# Designing a minibinder for a Lysinibacillus CYTH domain

The surface this binder covers is a stretch of β-strands and the helical patch beside them, where greasy side chains mingle with polar and acidic ones. It belongs to a CYTH domain-containing protein from an unclassified Lysinibacillus. The binder has 79 residues, arranged as an N-terminal loop and two helices.

Target sequence: MQEIERKFLIGELPKGMSPFETKTVYQNYLTVHGIEEVRIRKQVEGGIEKFDMSYKSGSGMIRNEIKFDISKEVFVDLDNLALKPGVEKYRRFFDYKGYDLMIDIFVNPELVVAEIEFESEQQAKEFTPPSWFGEEVTHLKEYKTKNIWRGLIQ

Starting binder: RRRREEFSLEEQIEPLERVRDKQLAYLERRAREYRERAERDGDEEDREEERQVRELRRQVARVLDRELERLRREAREEQ

Backbone model:
């Protein structure tokens, strides 16, 4: 299954924007090698925890993804087997002119990233970033969450 | 139009099997790389790294195989 996304650095959110959903996200990695990763993730919304595991391959805007749910017990066991602690971020979800906009606020490092997830490559090409978006980092590998986890951004 | 991805228990078995296989294959390749380095340089640190990666592979396999067994059992019970 393909994941198609564009990613931007942002500073401050425009006033008056409200998310329709907010999650605390914790991610850790069992493999980061070349263009491949194996990730485990915990998402918390309204006190309800959900856990998943995924494989991704690719670079830039389009990546291949295999994702499935795992139990909390399995998540904890795999997290304990990971090389180091995971990355924590607050993910806020917005409907921006019909696009799926996510704004991730990382706990460490201090970083705020906008992600737009697309249904097709054509939709991605047609997207015009709002003026309050900063630099597009879609093709800058250091802004993939796996590489933020590796400490490539200070 | 952000949509939550949810899978039935049955639908999660094959994805988990595929990701397990990829993870274990990666760890096996890493172990082989350390073994090959140790053969070239005779360094005991490289032999120790190989042993640690192979132990990690066994532990990851145990955890993922337990989850697969659970999914297979529960999927049968739902049918």
């Amino acid at each position: 299954m393909q994941e198609i996304e564009r990613k931007f650095l942002i500073g401050e959110l425009p006033k008056g924007m409200s998310p329709f959903e907010t999650k605390t996200v914790y991610q850790n990695y069992l493999t980061v090698h070349g263009i491949e990763e194996v990730r485990i993730r915990k998402q918390v919304e309204g006190g309800i925890e959900k856990f998943d595991m995924s494989y991704k391959s690719g670079s830039g805007m389009i990546r291949n993804e295999i994702k499935f749910d795992i139990s909390k017990e399995v998540f904890v066991d795999l997290d304990n087997l990971a090389l180091k602690p995971g990355v924590e971020k607050y993910r806020r979800f917005f409907d921006y002119k019909g696009y799926d906009l996510m704004i991730d606020i990382f706990v460490n490092p201090e970083l705020v990233v906008a992600e737009i997830e697309f249904e097709s490559e054509q939709q991605a090409k047609e997207f015009t970033p709002p003026s309050w978006f900063g630099e597009e980092v879609t093709h800058l590998k250091e802004y993939k969450t796996k590489n933020i986890w590796r400490g490539l951004i200070q | 139009r952000r949509r939550r991805e949810e899978f039935s228990l049955e639908e999660q078995i094959e994805p988990l099997e595929r990701v397990r296989d990829k993870q274990l294959a990666y760890l096996e390749r890493r172990a082989r790389e350390y073994r090959e380095r140790a053969e070239r340089d005779g360094d005991e640190e490289d032999r120790e790294e190989e042993r640690q990666v192979r132990e990690l592979r066994r532990q990851v396999a145990r955890v993922l195989d337990r989850e697969l067994e659970r999914l297979r059992r529960e999927a049968r019970e739902e049918q």

Every structure here is computed, and every verdict on binding is inferred from those models rather than measured. Each candidate is made from the working design, the best so far, and compared with it. Substitutions are always in the binder, and target residues are marked as such.

## The two helices and the leading loop

What happens when p.Arg29Ala and p.Val63Ala trim one side chain from each helix? The candidate is predicted to bind more weakly, so the starting design stays. Arg29 only grazes target Glu36, but Val63 in helix 2 nestles against the target's Val74, Asp77 and Leu78, which alanine scarcely reaches. That lost packing is the likelier cost, though the two changes are not tested apart.

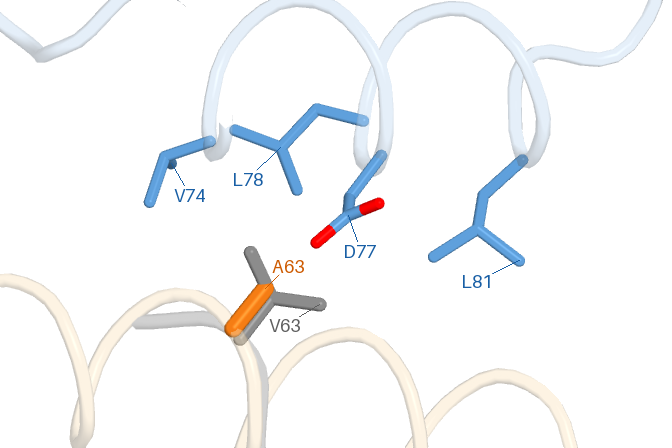
The site of p.Val63Ala beside target Val74, Asp77, Leu78 and Leu81, with the old side chain gray, the new one orange and the target's residues blue. Only one of the repeated predictions is pictured each time, with dashes for its possible hydrogen bonds; the discussion ignores those that don't recur across predictions.

Can helix 1 take p.Val19Ala together with p.Tyr26Trp? The pair is expected to hurt badly and is dropped. Val19 ordinarily sits among the target's Met53, Tyr55, Ile66 and Phe68, while Tyr26 rests on target Thr31 and His33. The variant has no reliable docked position. Alanine may underfill the first site, or tryptophan may crowd the second.

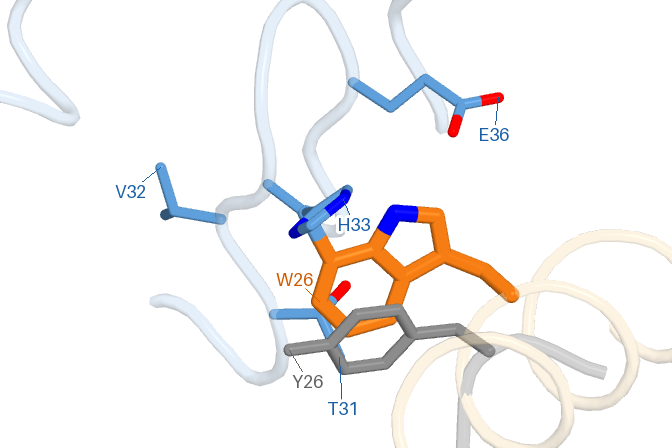
A close view of p.Tyr26Trp with target Thr31, Val32, His33 and Glu36.

How about p.Arg1Tyr and p.Arg2Ile in the loop, with p.Pro15Val in helix 1? Predicted binding is far worse, and none is kept. In the working design both arginines make backbone hydrogen bonds to target Asp100, Arg2 also leans on target Phe93, and Pro15 lies against target Phe68. With no dependable model of the new complex, the damage cannot be assigned.

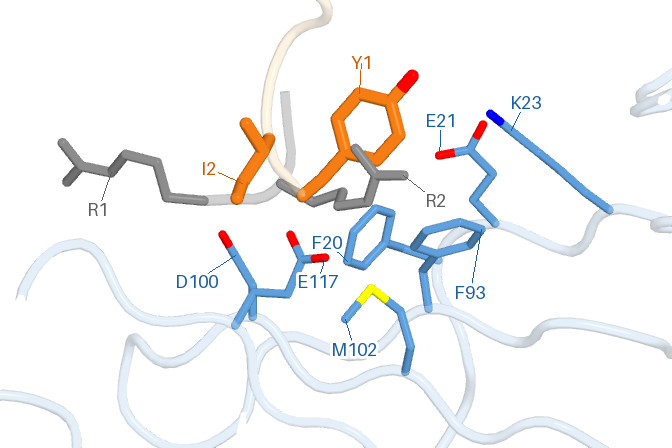
The substitutions p.Arg1Tyr and p.Arg2Ile near target Phe20, Phe93, Asp100 and Met102.

Do p.Arg4Ser in the loop and p.Arg66Lys in helix 2 make a difference? They are predicted to be very harmful and are set aside. Neither residue at position 4 holds a steady contact. Arg66, however, forms a salt bridge with target Asp77 that lysine fails to keep, and binder Gln12 also slips off target Phe68. Arginine's longer reach and broader charged group may matter here.

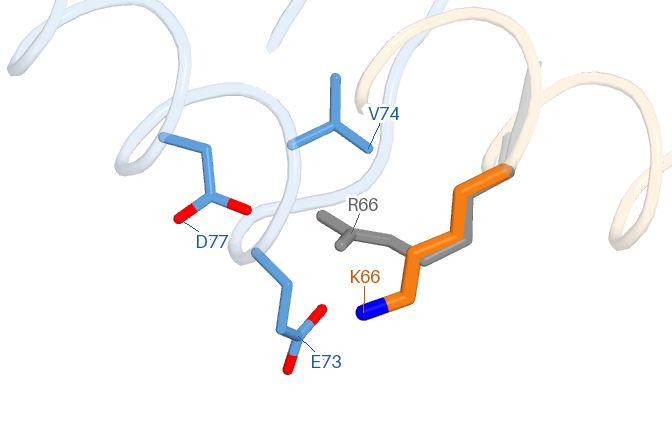
The site of p.Arg66Lys facing target Glu73, Val74 and Asp77.

What comes of combining p.Arg1Lys with p.Leu64Ser and p.Glu67Phe in helix 2? The result is predicted to bind much more weakly, leaving the working design as it is. Leu64 normally covers target Met53, and Glu67 hydrogen-bonds to target Ser71 while touching target Val74. Serine offers little greasy surface and phenylalanine cannot make those bonds, but the variant's placement is too uncertain to confirm either explanation.

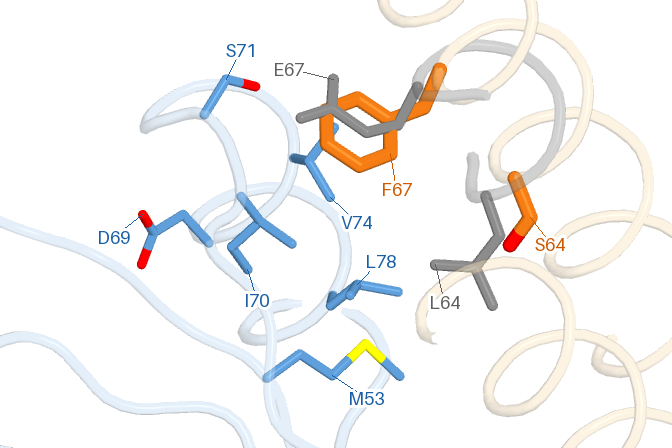
The substitutions p.Leu64Ser and p.Glu67Phe, overlaid on the earlier pose near target Met53, Ser71, Val74 and Leu78.

## Helix 1 on the strands, and the flanking contacts

Where do p.Arg1Gly and p.Tyr26Met lead? This candidate is predicted to bind more tightly and becomes the working design. Gly1 only brushes target Asp100. Where tyrosine touched target Thr31 and His33, Met26 spreads across the target's Thr31, Glu36, Glu37 and Tyr55.

Its neighbours gain too: Lys22 reaches target Ile66, Arg29 forms a salt bridge with target Glu36, and Glu33 hydrogen-bonds to target His33, although Glu67 loses its bond to the backbone of target Ser71. A flexible methionine may let helix 1 settle closer, but the glycine could share the credit.

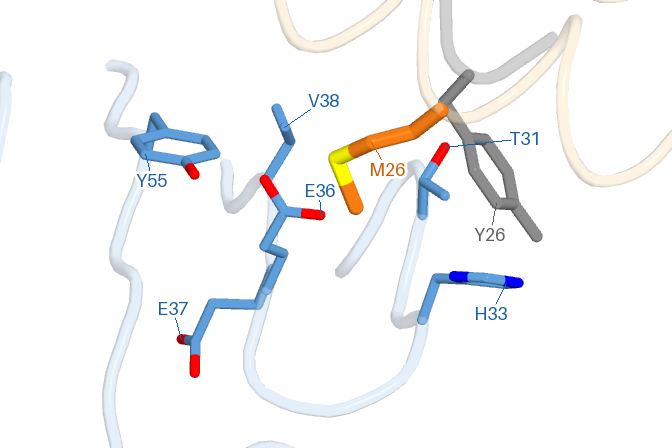
The site of p.Tyr26Met among target Thr31, His33, Glu36, Glu37, Val38 and Tyr55.

Is there room for p.Arg2Tyr in the loop and p.Glu67Leu in helix 2? Together they are expected to hurt severely, and both are discarded. By now Arg2 only skims target Asp100 and Glu117, and Glu67 rests on target Val74. Such modest contacts do not explain why the variant finds no convincing pose, though both changes remove a charge.

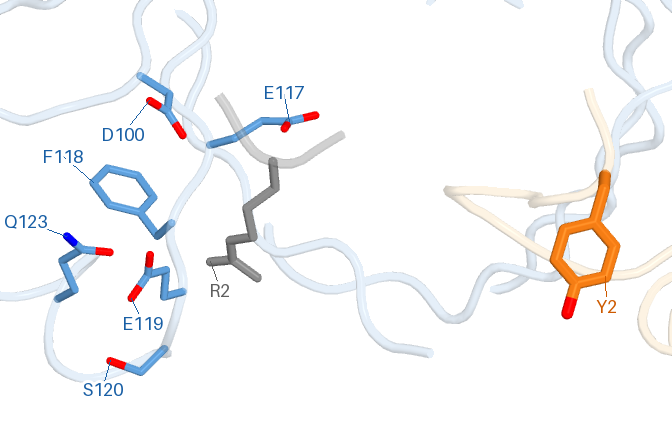
The substitution p.Arg2Tyr, overlaid on the earlier pose near target Asp100, Glu117 and Glu119.

How does helix 1 respond to p.Leu16Val, p.Lys22Trp and p.Met26Leu? The trio is predicted to bind worse and is not retained. Val16 still meets target Phe68, and Arg2 gains a salt bridge to target Asp100. But Trp22 keeps only target Tyr55, losing target Ile66, and Leu26 gives up target Glu37 and Tyr55. Long, unbranched side chains seem to follow this surface more closely.

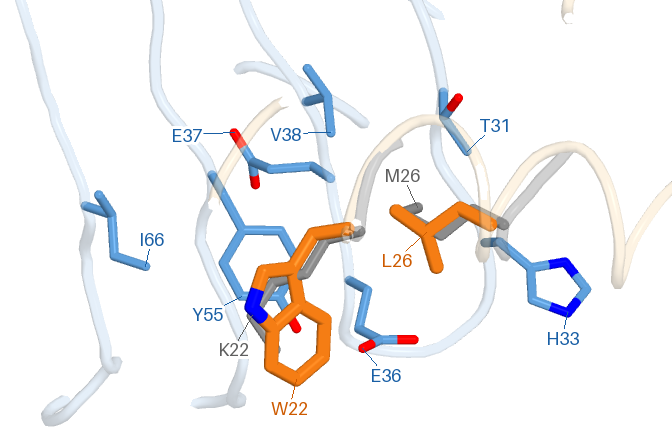
The substitutions p.Lys22Trp and p.Met26Leu beside target Thr31, Glu36, Glu37, Tyr55 and Ile66.

## Around the N-terminal loop

What do p.Gly1Phe, p.Arg4Lys and, in helix 1, p.Arg18Trp do? They are predicted to be harmless but no improvement, so the working design stands. Phe1 settles against the target's Phe20, Phe93 and Asp100, position 4 stays free, and Trp18 adds target Tyr55 to the existing contact with target Ile66. Arg2 and Lys22 also gain salt bridges.

Meanwhile Val19 loses target Met53, Lys22 loses target Ile66 and Met26 loses target Glu37. The gains may simply be offset by looser packing along helix 1.

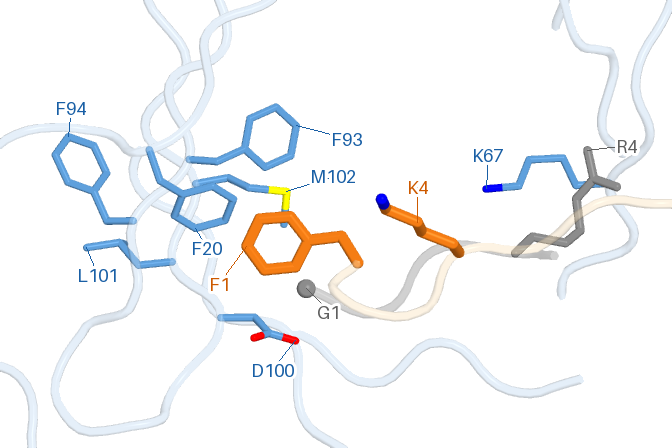
The substitutions p.Gly1Phe and p.Arg4Lys with target residues including Phe20, Lys67, Phe93 and Asp100.

Does it matter if p.Arg3His, p.Arg4Glu and p.Phe7Glu make the loop more acidic? Predicted binding is about the same, and the changes are not adopted. Positions 3 and 4 have no lasting contact before or after, and Glu7 loses only phenylalanine's faint touch on target Lys67. Lys22 does leave target Ile66, but this part of the loop appears to contribute little.

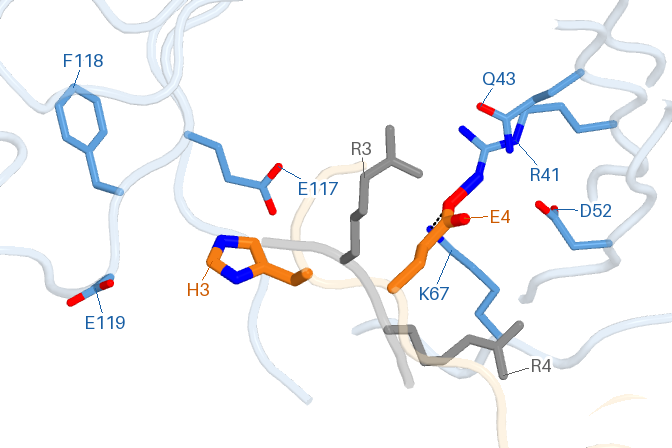
The substitutions p.Arg3His and p.Arg4Glu with target residues including Arg41, Lys67, Glu117 and Glu119.

## The strand edge and the nonpolar patches

What follows from p.Arg29Met and p.Arg30Lys in helix 1, plus p.Glu67Lys in helix 2? The candidate is predicted to bind far worse and is rejected. Met29 trades the salt bridge with target Glu36 for packing on target His33. Lys30 keeps a hydrogen bond to the backbone of target Val32 and also touches target His33, while Lys67 stays on target Val74.

The missing salt bridge may be costly, as may Gln23's loss of target Leu30. The charge reversal at position 67 is another suspect.

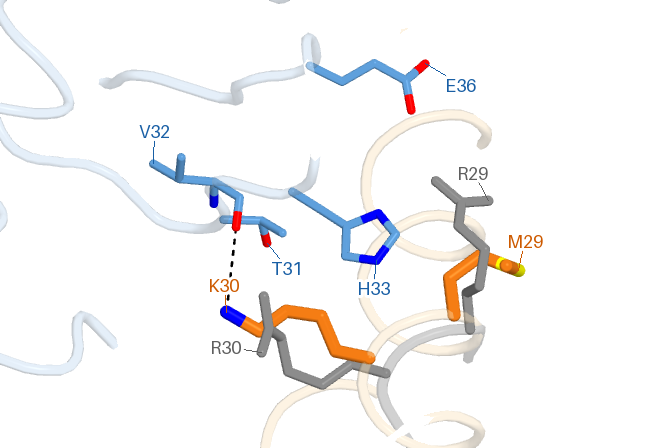
The substitutions p.Arg29Met and p.Arg30Lys next to target Thr31, Val32, His33 and Glu36.

And if helix 1 receives p.Leu16Val, p.Gln23Leu and p.Arg30Ile? These are expected to help, and all three enter the working design. Val16 holds target Phe68 as leucine did. Leu23 keeps target Leu30 and Val38 and replaces glutamine's hydrogen bond to target Thr31 with packing. Ile30 swaps the bond to target Val32 for a seat on target His33, and Val60 now meets target Leu78.

Leucine plausibly suits this greasy spot because burying it spares the cost of stripping water from an amide. Still, no candidate isolates it.

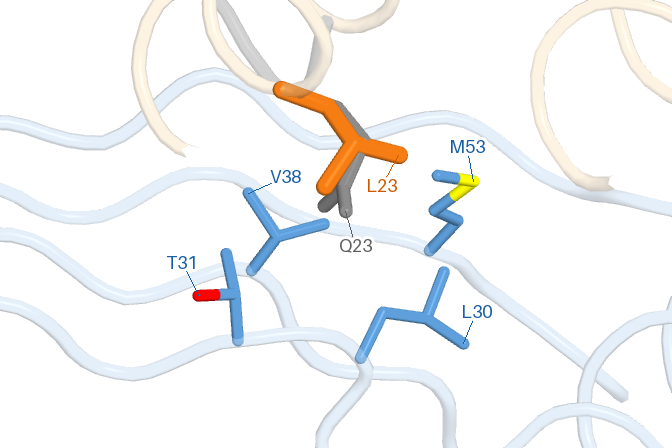
The site of p.Gln23Leu among target Leu30, Thr31, Val38 and Met53.

Can the helices accommodate p.Glu33Leu and p.Val63Gly? The prediction is for much weaker binding, so neither stays. Leucine cannot reproduce Glu33's hydrogen bond to target His33. Glycine removes the side chain lying on target Asp77 and Leu78 and tends to loosen a helix. No trustworthy pose emerges, but the result agrees with the earlier alanine in suggesting that position 63 needs some bulk.

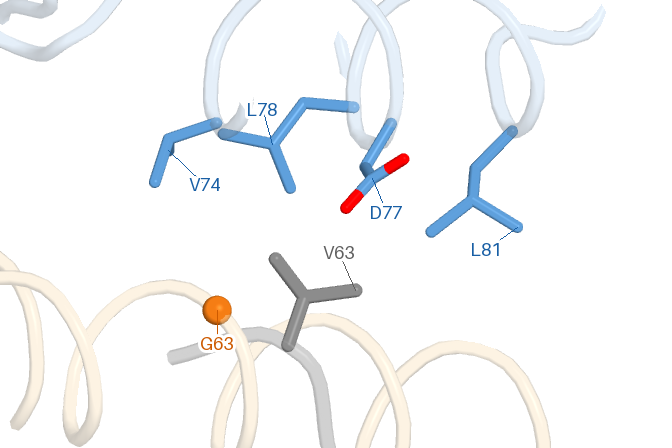
The site of p.Val63Gly opposite target Val74, Asp77, Leu78 and Leu81.

What about p.Gly1Lys paired with p.Val19Tyr in helix 1? This is predicted to be highly harmful and is left behind. In the working design, Gly1's backbone bonds to target Glu117, and Val19 fits among the target's Tyr55, Ile66 and Phe68. The variant cannot be docked with confidence. With alanine also faring badly, position 19 may need something near valine's size, though both were accompanied by other changes.

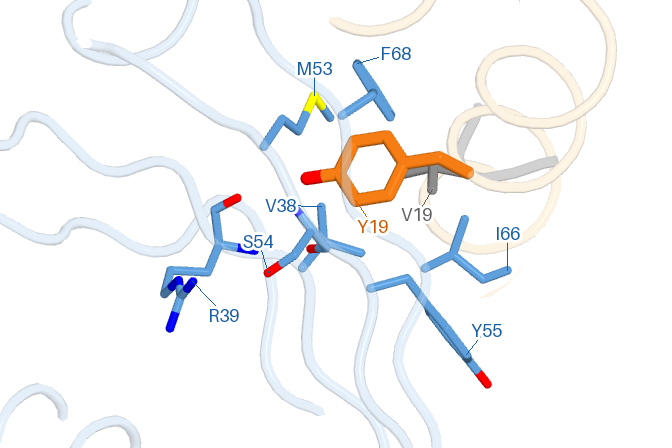
The substitution p.Val19Tyr, overlaid on the earlier pose near target Met53, Tyr55, Ile66 and Phe68.

## Along the contact faces of the helices

How do p.Met26Phe, p.Leu56Ile and p.Arg66Phe fare across the two helices? They are expected to hurt a great deal and go no further. Met26 now spans the target's Thr31, His33, Glu36, Glu37 and Tyr55, which a rigid ring may struggle to match. Leu56 covers target Leu81, and phenylalanine cannot replace Arg66's salt bridge to target Asp77. Without a credible pose, these remain possibilities.

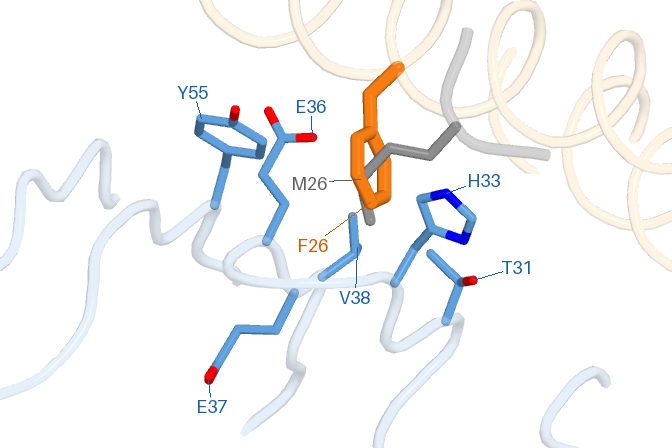
The site of p.Met26Phe with target Thr31, His33, Glu36, Glu37 and Tyr55.

What if p.Leu56Ile comes with p.Met26Gln instead? This candidate is predicted to bind far more weakly, and the working design holds. Gln26 hydrogen-bonds to target Thr31 and touches target Glu36, but abandons the target's His33, Glu37 and Tyr55. Ile56 hardly reaches target Leu81, and Val60 comes off target Leu78. One new hydrogen bond apparently cannot repay thinner packing on both helices.

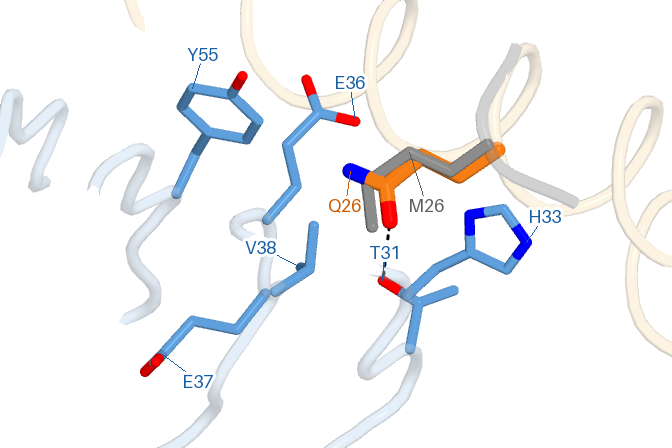
The site of p.Met26Gln with target Thr31, His33, Glu36, Glu37 and Tyr55.

What is the effect of p.Arg3Lys in the loop, with p.Val16Pro and p.Glu33Ala in helix 1? Binding is predicted to be much worse, and all are dropped. Position 3 remains free, Pro16 loses target Phe68, and Ala33 loses the bond to target His33. The binder shifts, making new contacts elsewhere but pulling Pro15, Arg18 and Val19 off target Phe68, Ile66 and Tyr55, respectively. A second proline directly after Pro15 may distort the helix.

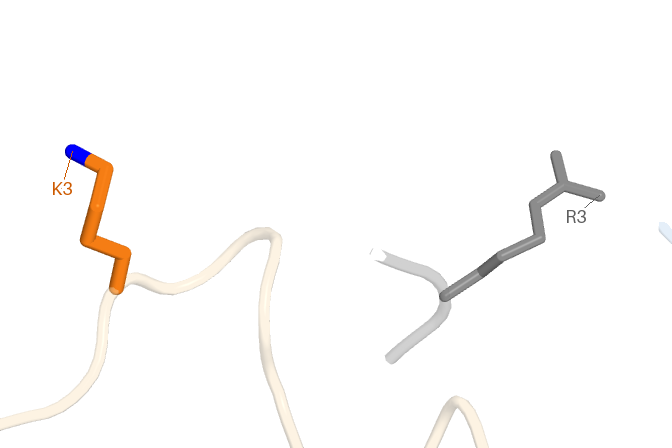
The site of p.Arg3Lys, with the old binder overlaid on the new pose and no target residue near enough to draw.

How does helix 1 do with p.Lys22Arg and p.Met26Gly? The pair is predicted to be very harmful and is not carried forward. Arg22 keeps target Tyr55 but not target Ile66, and Gly26 retains none of methionine's steady contacts. Leu27, Glu33 and Val60 also lose their partners, although Val63 regains target Val74. Emptying position 26 probably unsettles the packing around it.

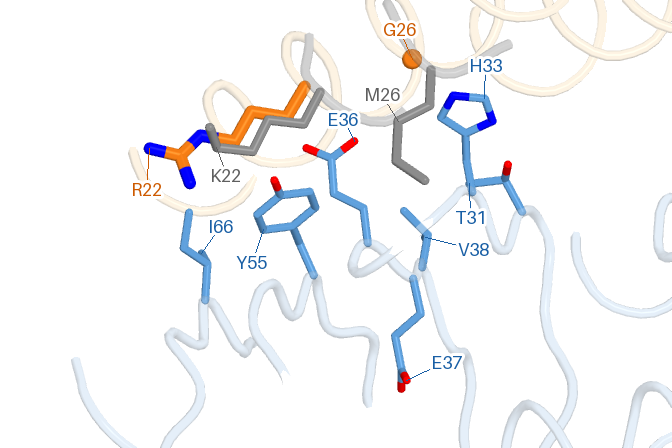
The substitutions p.Lys22Arg and p.Met26Gly beside target Thr31, His33, Glu36, Tyr55 and Ile66.

## What this surface asks of a binder

The best design overall carries p.Arg1Gly, p.Leu16Val, p.Gln23Leu, p.Tyr26Met and p.Arg30Ile. It is predicted to bind far better than the start, and its interface is modelled with confidence.

Final binder: GRRREEFSLEEQIEPVERVRDKLLAMLERIAREYRERAERDGDEEDREEERQVRELRRQVARVLDRELERLRREAREEQ

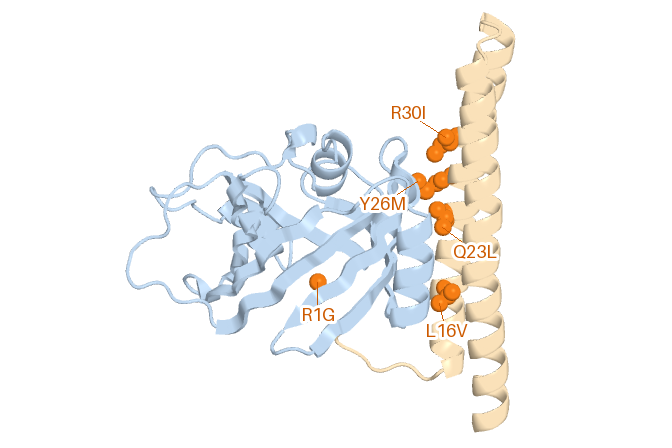
The whole final complex, with the target pale blue, the binder pale orange and the side chains that differ from the start as orange spheres.

Most substitutions travel in groups, so the lessons about single positions are inferences. On helix 1, the predictions favor a ridge of moderately sized nonpolar side chains: Pro15 and Val16 on target Phe68, Val19 among target Tyr55, Ile66 and Phe68, Leu23 on target Leu30 and Val38, and Ile30 on target His33. Position 26 does best as flexible methionine, stretching from target Thr31 to Tyr55, with Lys22 lying alongside.

On helix 2, they favor Leu56, Val60, Val63 and Leu64 covering the target's Leu81, Leu78 and Met53. Around this packing, they favor keeping Arg29 opposite target Glu36, Arg66 opposite target Asp77, Glu33 by target His33 and glutamate at position 67. Loop positions 3, 4 and 7 appear tolerant.

The predictions argue against shrinking positions 19, 26 or 63, placing large rings at 19 or 26, putting proline at 16, or giving up either helix's salt bridge.